# Exploring a nanobody interface with a DnaA N-terminal domain

The surface this nanobody covers is mostly helical, with aromatic side chains lying among charged and polar ones. It belongs to a DnaA N-terminal domain-containing protein from Heyndrickxia, and the sequence may be just one domain of that protein.

Target sequence: MTHSKKIHTEKVGLWEEVLDELKLSLEPNAIKTWFSKATIDRLSENEMLVCAVNEFSADWIRKHFQADLEKAVCKVLDQKVRIHISVQSSK

Starting nanobody: QVQLQESGGGLVQPGGSLRLSCAASGDISSIGISGWYRQSPGKQRELVATILTNGITNHVYSVKGRFTISRENAKNAWYLQMNSLKPEDTGVYYCHAYTYSRRDSWGQGTQVTVSS

Folding the sequences together gives this model.
Amino acid sequence: MTHSKKIHTEKVGLWEEVLDELKLSLEPNAIKTWFSKATIDRLSENEMLVCAVNEFSADWIRKHFQADLEKAVCKVLDQKVRIHISVQSSK
Amino acid sequence: QVQLQESGGGLVQPGGSLRLSCAASGDISSIGISGWYRQSPGKQRELVATILTNGITNHVYSVKGRFTISRENAKNAWYLQMNSLKPEDTGVYYCHAYTYSRRDSWGQGTQVTVSS
Repeated sequence: MTHSKKIHTEKVGLWEEVLDELKLSLEPNAIKTWFSKATIDRLSENEMLVCAVNEFSADWIRKHFQADLEKAVCKVLDQKVRIHISVQSSK
Repeated sequence: QVQLQESGGGLVQPGGSLRLSCAASGDISSIGISGWYRQSPGKQRELVATILTNGITNHVYSVKGRFTISRENAKNAWYLQMNSLKPEDTGVYYCHAYTYSRRDSWGQGTQVTVSS
């Protein structure tokens, strides 16, 4: 059953795997432009935060790449993960 | 307050070429992303290509190698060179500008018909 509640943290390697998966459906320039400088934070087993460099980029990602991103993450993690697009910087 | 006007659409045989033009006026400096969308019969409007102010271009996979977006800053214009056209490329093509304030500006559309 379930007693592994704290097993869900991934690293830079996870994002690299997601970017590799995105290459199957997105052009390299799109990945470089929108995702290579993004950061991630795994909020829980089923939720991930992807932080774009600014609100302009975040909004563009939400409009055009949300589905691609969710599909790629789902493929890499073999589970359904809700993706939240936010903005880097807290200053 | 960006105004966009397309031109260059028309009827062409499969394998042919067309060049679409988009002329922009108004607050040109507010444009962060310039692009082209299309709407095929019975389908939703979809992104085709973008060009950023720094010149970086992106094309959707279905047109990669056949279509090329470019920009001419001196004329406040961008273009879509469409080669090796297929019947599936038939649709209304819209130029699009996305501003740094996250506003969309659209042209009125130009018809492209690829028919044998």

Every structure and effect on binding described here comes from computation, not experiment. Each mutant is built on and compared with the template, the best design so far. Residues are numbered sequentially along each chain, without an antibody numbering scheme.

## 1. R102F

The binder's Arg102, in CDR3, rests against target Glu55, Phe56 and Asp59, forming a salt bridge with Glu55. What happens when R102F swaps its charge for a ring?

Predicted affinity stays about level, and the template stands. Phe102 still touches Glu55 and Phe56, suggesting that packing can substitute for the salt bridge.

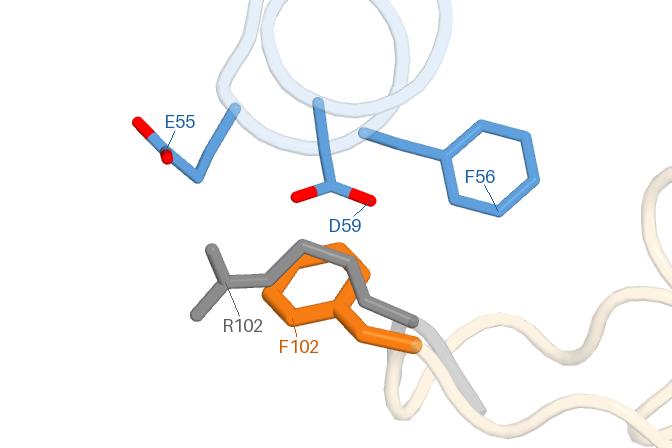
R102F beside Glu55, Phe56 and Asp59, with the old side chain gray, the new one orange and target residues blue. Each close-up shows one of several predicted models, with close polar atoms joined by dashes; the text follows the consensus of the predictions, so the two can differ.

## 2. N58I

In the binder's CDR2, Asn58 contacts target Asn29 and Ala30 and hydrogen-bonds to the Ala30 backbone. How does the nonpolar N58I compare?

The modelled interface improves greatly, and this mutant becomes the template. Ile58 gives up the hydrogen bond but extends its contacts to target Glu27 and Thr33, while binder Lys64 gains a salt bridge with Glu27. The branched side chain probably fits this patch more snugly.

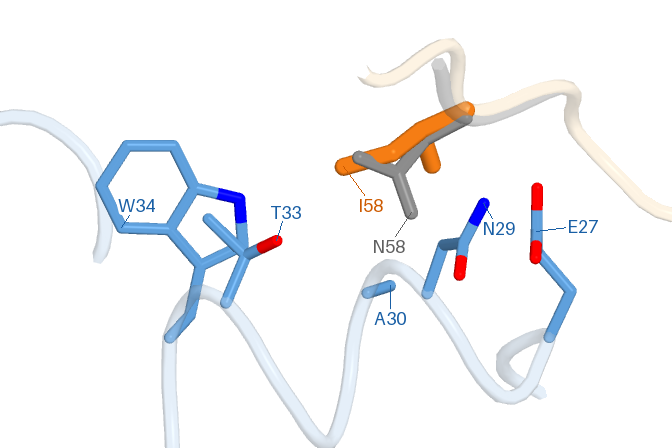
N58I with target Glu27, Asn29, Ala30 and Thr33.

## 3. Y98R

The binder's Tyr98, in CDR3, lies against target Phe56 and Trp60 and hydrogen-bonds to Asp59. How does Y98R fare beside that acid?

It is predicted to bind far worse, with no reliable placement on the target. A possible charge pair apparently cannot replace the ring's packing.

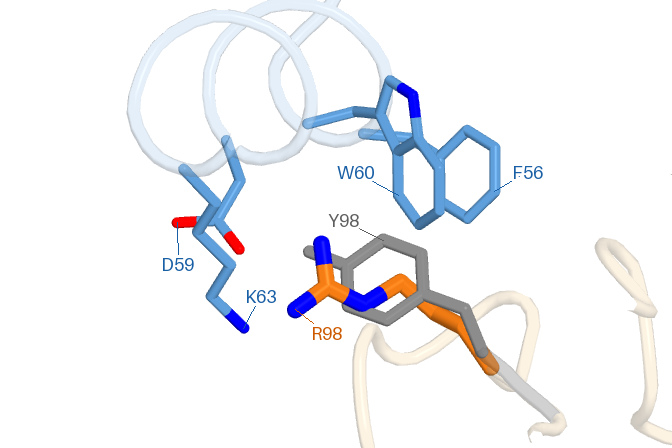
Y98R with target Phe56, Asp59, Trp60 and Lys63.

## 4. G32K

Gly32, in the binder's CDR1, only grazes target Phe56. What does G32K do by adding a long side chain?

Predicted affinity decreases sharply. Lys32 reaches Phe56 and binder Arg102 gains a salt bridge to target Asp59, but binder Tyr98 loses its bond to Asp59 and Tyr100 leaves Phe56. The lysine seems to crowd out better contacts.

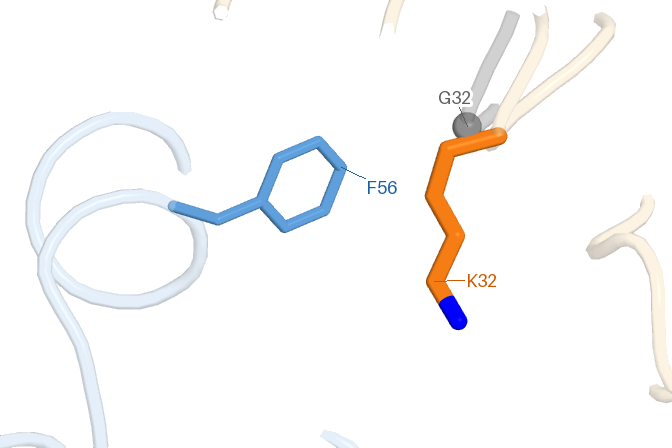
G32K beside target Phe56.

## 5. Y100Q and D104S

In the binder's CDR3, Tyr100 leans on target Phe56 and Asp104 forms a salt bridge with target Lys63. What follows when Y100Q and D104S make both neutral and polar?

The modelled interface deteriorates badly, leaving the binding position uncertain. Losing the ring, the charge or both could be responsible.

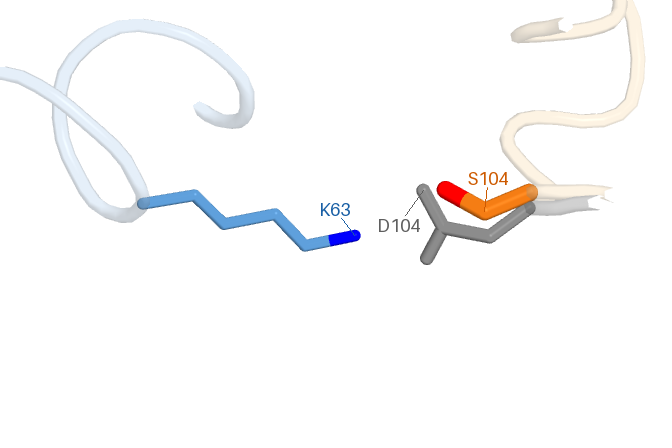
D104S beside target Lys63.

## 6. T50P and I56R

The binder's CDR2 sets Thr50 against target Trp60 and Ile56 against target Asn29. How do T50P and I56R affect binding?

Together they are expected to reduce affinity greatly. The nanobody relocates, with Pro50 brushing target Leu43 and Arg56 skimming Cys51, Gln88 and Ser89. Proline may distort the strand, but its effect cannot be separated from the arginine's.

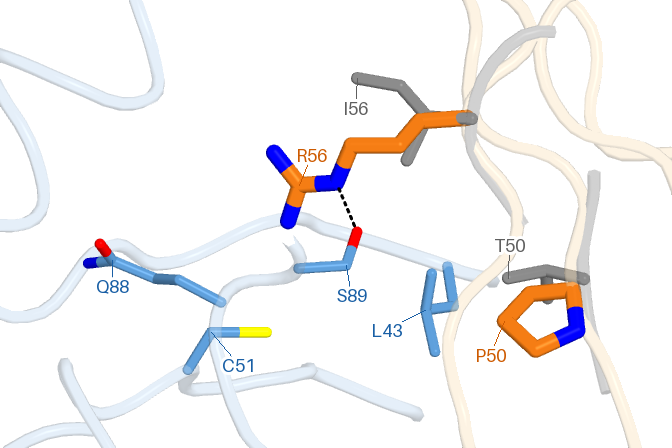
T50P and I56R with target Leu43, Cys51, Gln88 and Ser89.

## 7. Y98M

Binder Tyr98 spans target Phe56, Trp60 and Asp59. Can the flexible, hydrophobic methionine of Y98M do the same job?

The mutant is predicted to bind much worse, and no dependable complex emerges. Hydrophobicity alone seems insufficient without tyrosine's flat ring and hydroxyl.

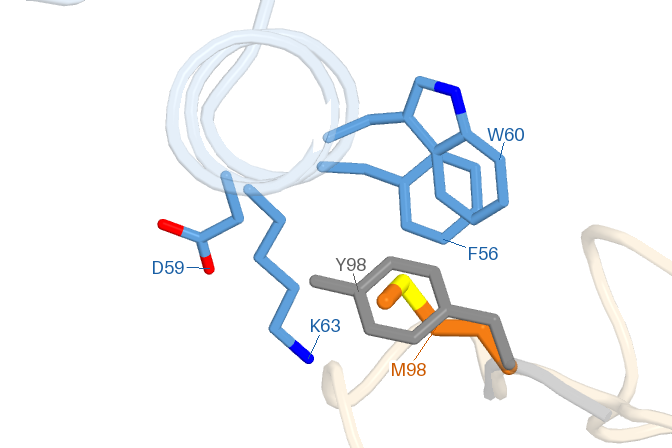
Y98M with target Phe56, Asp59, Trp60 and Lys63.

## 8. R102V

Binder Arg102 stretches along target Glu55, Phe56 and Asp59. What does the compact R102V make of this spot?

Predicted affinity decreases steeply. Val102 touches Glu55 and Asp59 but misses Phe56, and binder Tyr61 loses a hydrogen bond to the backbone of target Lys23. Since phenylalanine is tolerated, short reach is a likelier cause than lost charge.

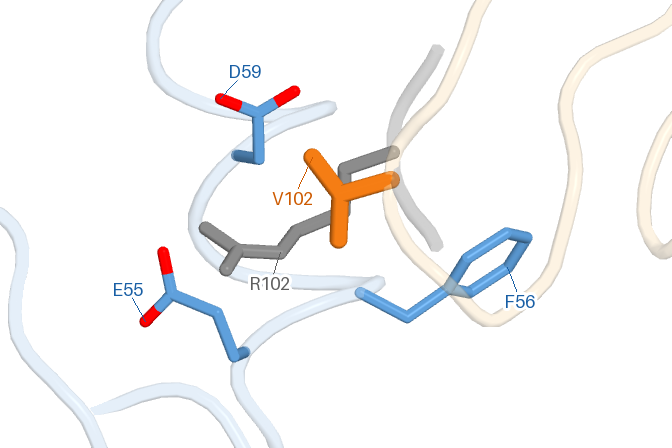
R102V with target Glu55, Phe56 and Asp59.

## 9. G32D and Y98F

Binder Gly32 sits at the edge of target Phe56, while Tyr98 contacts Phe56, Trp60 and Asp59. What if G32D adds an acid and Y98F removes the hydroxyl?

The modelled interface deteriorates markedly. The binder shifts to another face, putting Phe98 on target Arg42, Leu43, Ser44 and Glu45, and Asp32 faintly against Ile7. Either crowding at position 32 or the missing hydroxyl might explain the move.

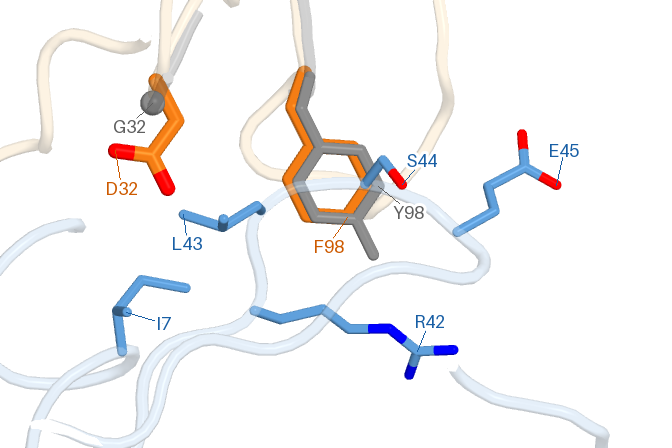
G32D and Y98F with target Ile7, Arg42, Leu43, Ser44 and Glu45.

## 10. Y98N and Y100E

Binder Tyr98 and Tyr100 both contact target Phe56, with Tyr98 also meeting Trp60 and Asp59. How do an amide and an acid, Y98N and Y100E, serve here?

A large decrease in affinity is predicted, and the binder finds no convincing position. The target's aromatic patch probably needs broader nonpolar partners.

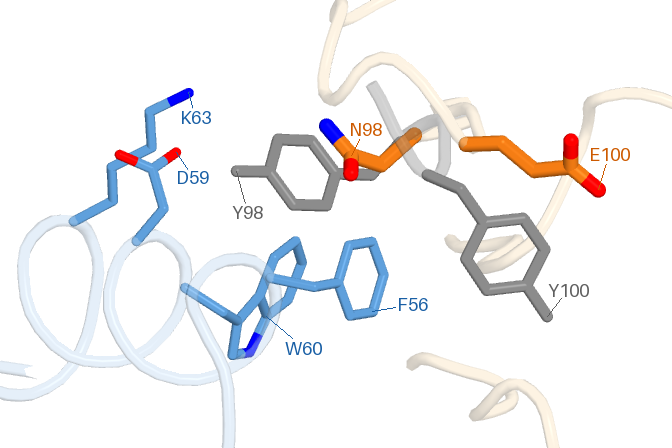
Y98N and Y100E with target Phe56, Asp59, Trp60 and Lys63.

## 11. H96M and R102L

In the binder's CDR3, His96 touches target Trp60, and Arg102 lies along Glu55, Phe56 and Asp59. What comes of making both nonpolar with H96M and R102L?

The pair is expected to enhance affinity, and this mutant becomes the template. Met96 keeps the Trp60 contact, and Leu102 retains arginine's neighbors without the salt bridge. Nonpolar side chains plausibly suit the target's rings better, though neither edit can be credited alone.

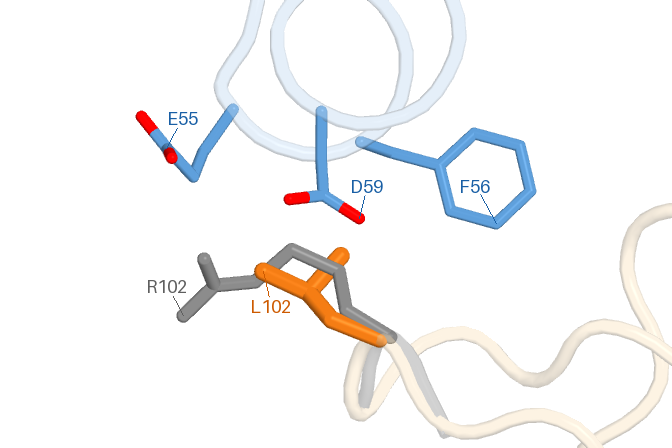
R102L with target Glu55, Phe56 and Asp59.

## 12. I58R

Binder Ile58 nestles among target Glu27, Asn29, Ala30 and Thr33. How does I58R, a positive charge near Glu27, perform?

It is predicted to bind far worse, without a trustworthy docking position. Arginine may be too long and polar for this spot.

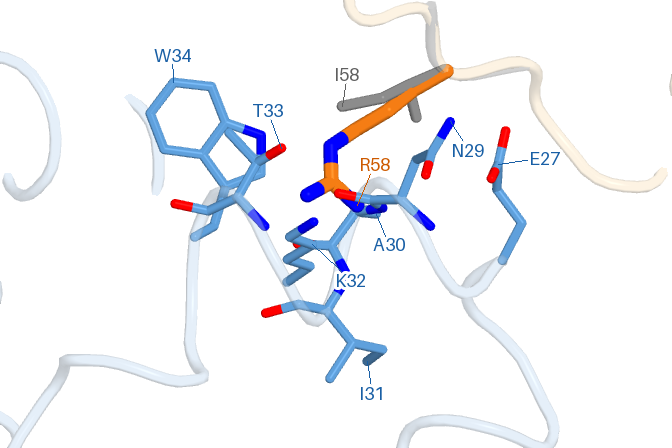
I58R with target Glu27, Asn29, Ala30, Thr33 and Trp34.

## 13. Y98Q and Y100N

The binder's Tyr98 and Tyr100 cover target Phe56, and Tyr98 also engages Trp60 and Asp59. What happens with two uncharged amides, Y98Q and Y100N?

Predicted affinity decreases heavily, and the complex cannot be placed with confidence. Hydrogen-bonding groups apparently do not compensate for the rings.

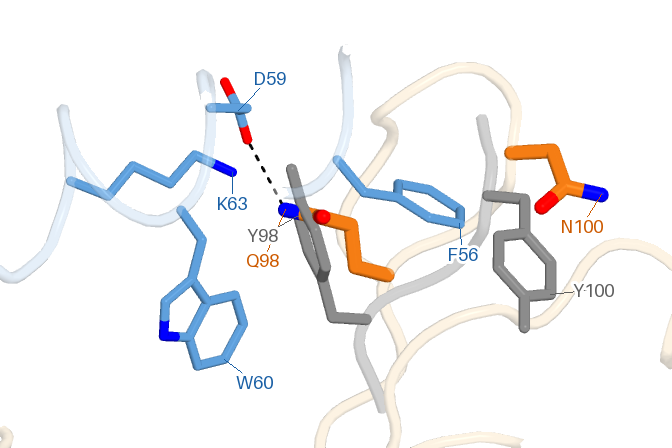
Y98Q and Y100N with target Phe56, Asp59, Trp60 and Lys63.

## 14. T50K

Binder Thr50 is tucked against target Trp60. Lysine can interact with aromatic faces, so what does T50K bring?

The modelled interface deteriorates severely, with no clear binding arrangement. A long, charged side chain is probably hard to accommodate here.

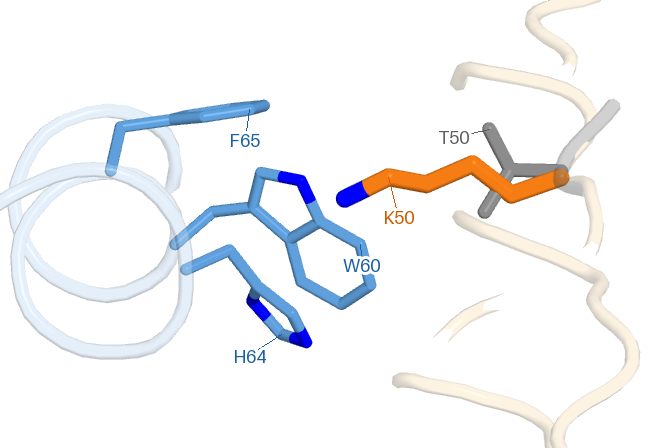
T50K with target Trp60, His64 and Phe65.

## 15. I33V and Y98D

Ile33, in the binder's CDR1, contacts target Trp34, Phe56 and Trp60, and Tyr98 meets Phe56, Trp60 and Asp59. How do the smaller residues of I33V and Y98D fare?

The mutant is predicted to bind much worse. Val33 and Asp98 keep their aromatic neighbors, and Asp98 forms a salt bridge with target Lys63, but it also sits near the like-charged Asp59. Binder Leu52 takes over target Thr33 from Ile58. Repulsion and thinner packing may both contribute.

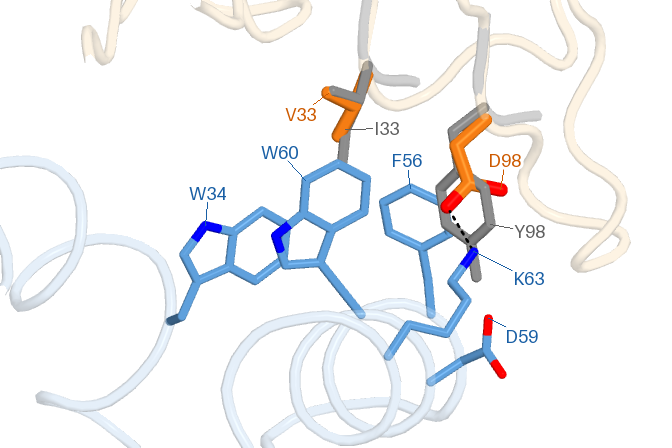
I33V and Y98D with target Trp34, Phe56, Asp59, Trp60 and Lys63.

## 16. I58Y

Binder Ile58 fits against target Glu27, Asn29, Ala30 and Thr33. What does the broader ring of I58Y do there?

It is expected to reduce affinity substantially, and no settled complex appears. As with arginine, excess bulk is a plausible cause.

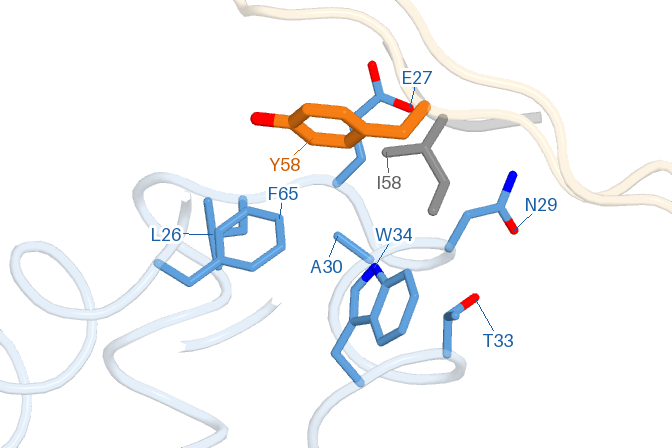
I58Y with target Glu27, Asn29, Ala30, Thr33 and Trp34.

## 17. I33W and T50M

Binder Ile33 and Thr50 share target Trp60, and Ile33 also touches Trp34 and Phe56. What results from enlarging both with I33W and T50M?

Predicted affinity decreases drastically, and the binder's placement becomes unreliable. One or both side chains may overfill the space around Trp60.

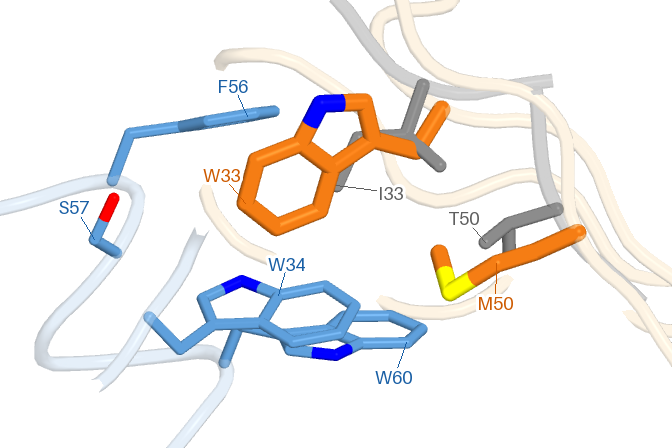
I33W and T50M with target Trp34, Phe56, Ser57 and Trp60.

## 18. I58N and L102R

Binder Ile58 contacts target Glu27, Asn29, Ala30 and Thr33, while Leu102 contacts Glu55, Phe56 and Asp59. What if I58N and L102R restore the starting residues while Met96 stays?

This mutant is predicted to bind far worse. Arg102 regains its salt bridge to Glu55, but Asn58 touches only Ala30. Given the earlier effect of N58I alone, reduced packing at position 58 probably explains much of the loss.

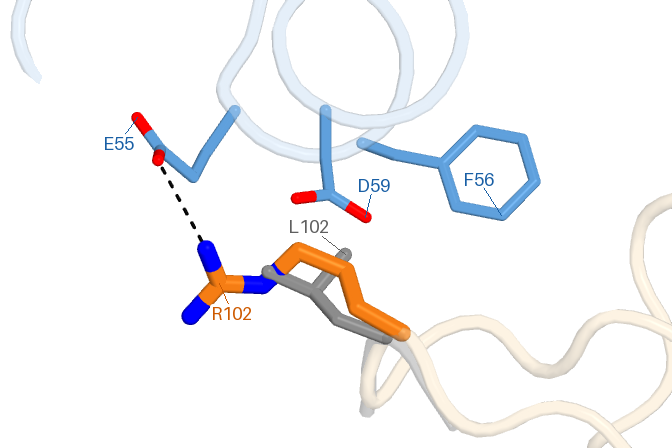
L102R with target Glu55, Phe56 and Asp59.

## What this target wants

The best design is mutant 11, carrying N58I, H96M and R102L. It is predicted to bind far better than the starting nanobody, with a confidently modelled interface.

Final nanobody: QVQLQESGGGLVQPGGSLRLSCAASGDISSIGISGWYRQSPGKQRELVATILTNGITIHVYSVKGRFTISRENAKNAWYLQMNSLKPEDTGVYYCMAYTYSLRDSWGQGTQVTVSS

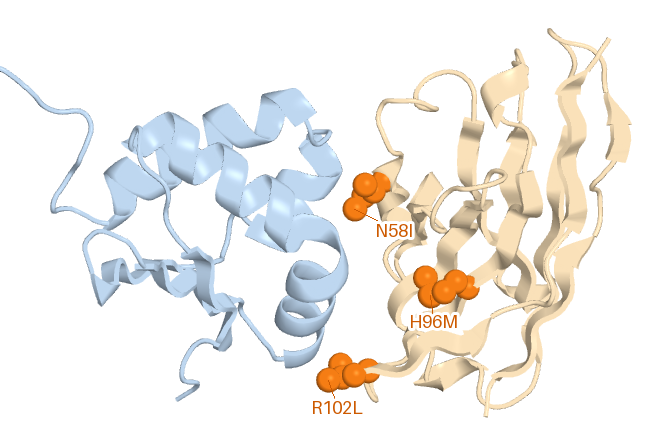
The whole final complex, with the target pale blue, the binder pale orange and side chains that differ from the start as orange spheres.

The predictions favor close nonpolar packing around the target's Trp34, Phe56 and Trp60. Binder Tyr98 appears central, combining a ring with a hydrogen bond to target Asp59. Ile33, Thr50, Met96 and Tyr100 complete this cover, although edits at 33, 96 and 100 are only tested in combination. Position 102 seems to need enough length to reach Phe56, as leucine has, and can do without a charge.

Along target Glu27 to Thr33, the predictions favor a medium-sized, branched hydrophobe at binder position 58. Polar contacts support it: binder Thr57, His59 and Tyr61 hydrogen-bond to this region, Lys64 pairs with target Glu27, and, farther along, Tyr37 bonds to target His64.

The models argue against replacing Tyr98, adding bulk at binder positions 32 or 50, placing a long or aromatic side chain at 58, and trading packing for a hoped-for salt bridge.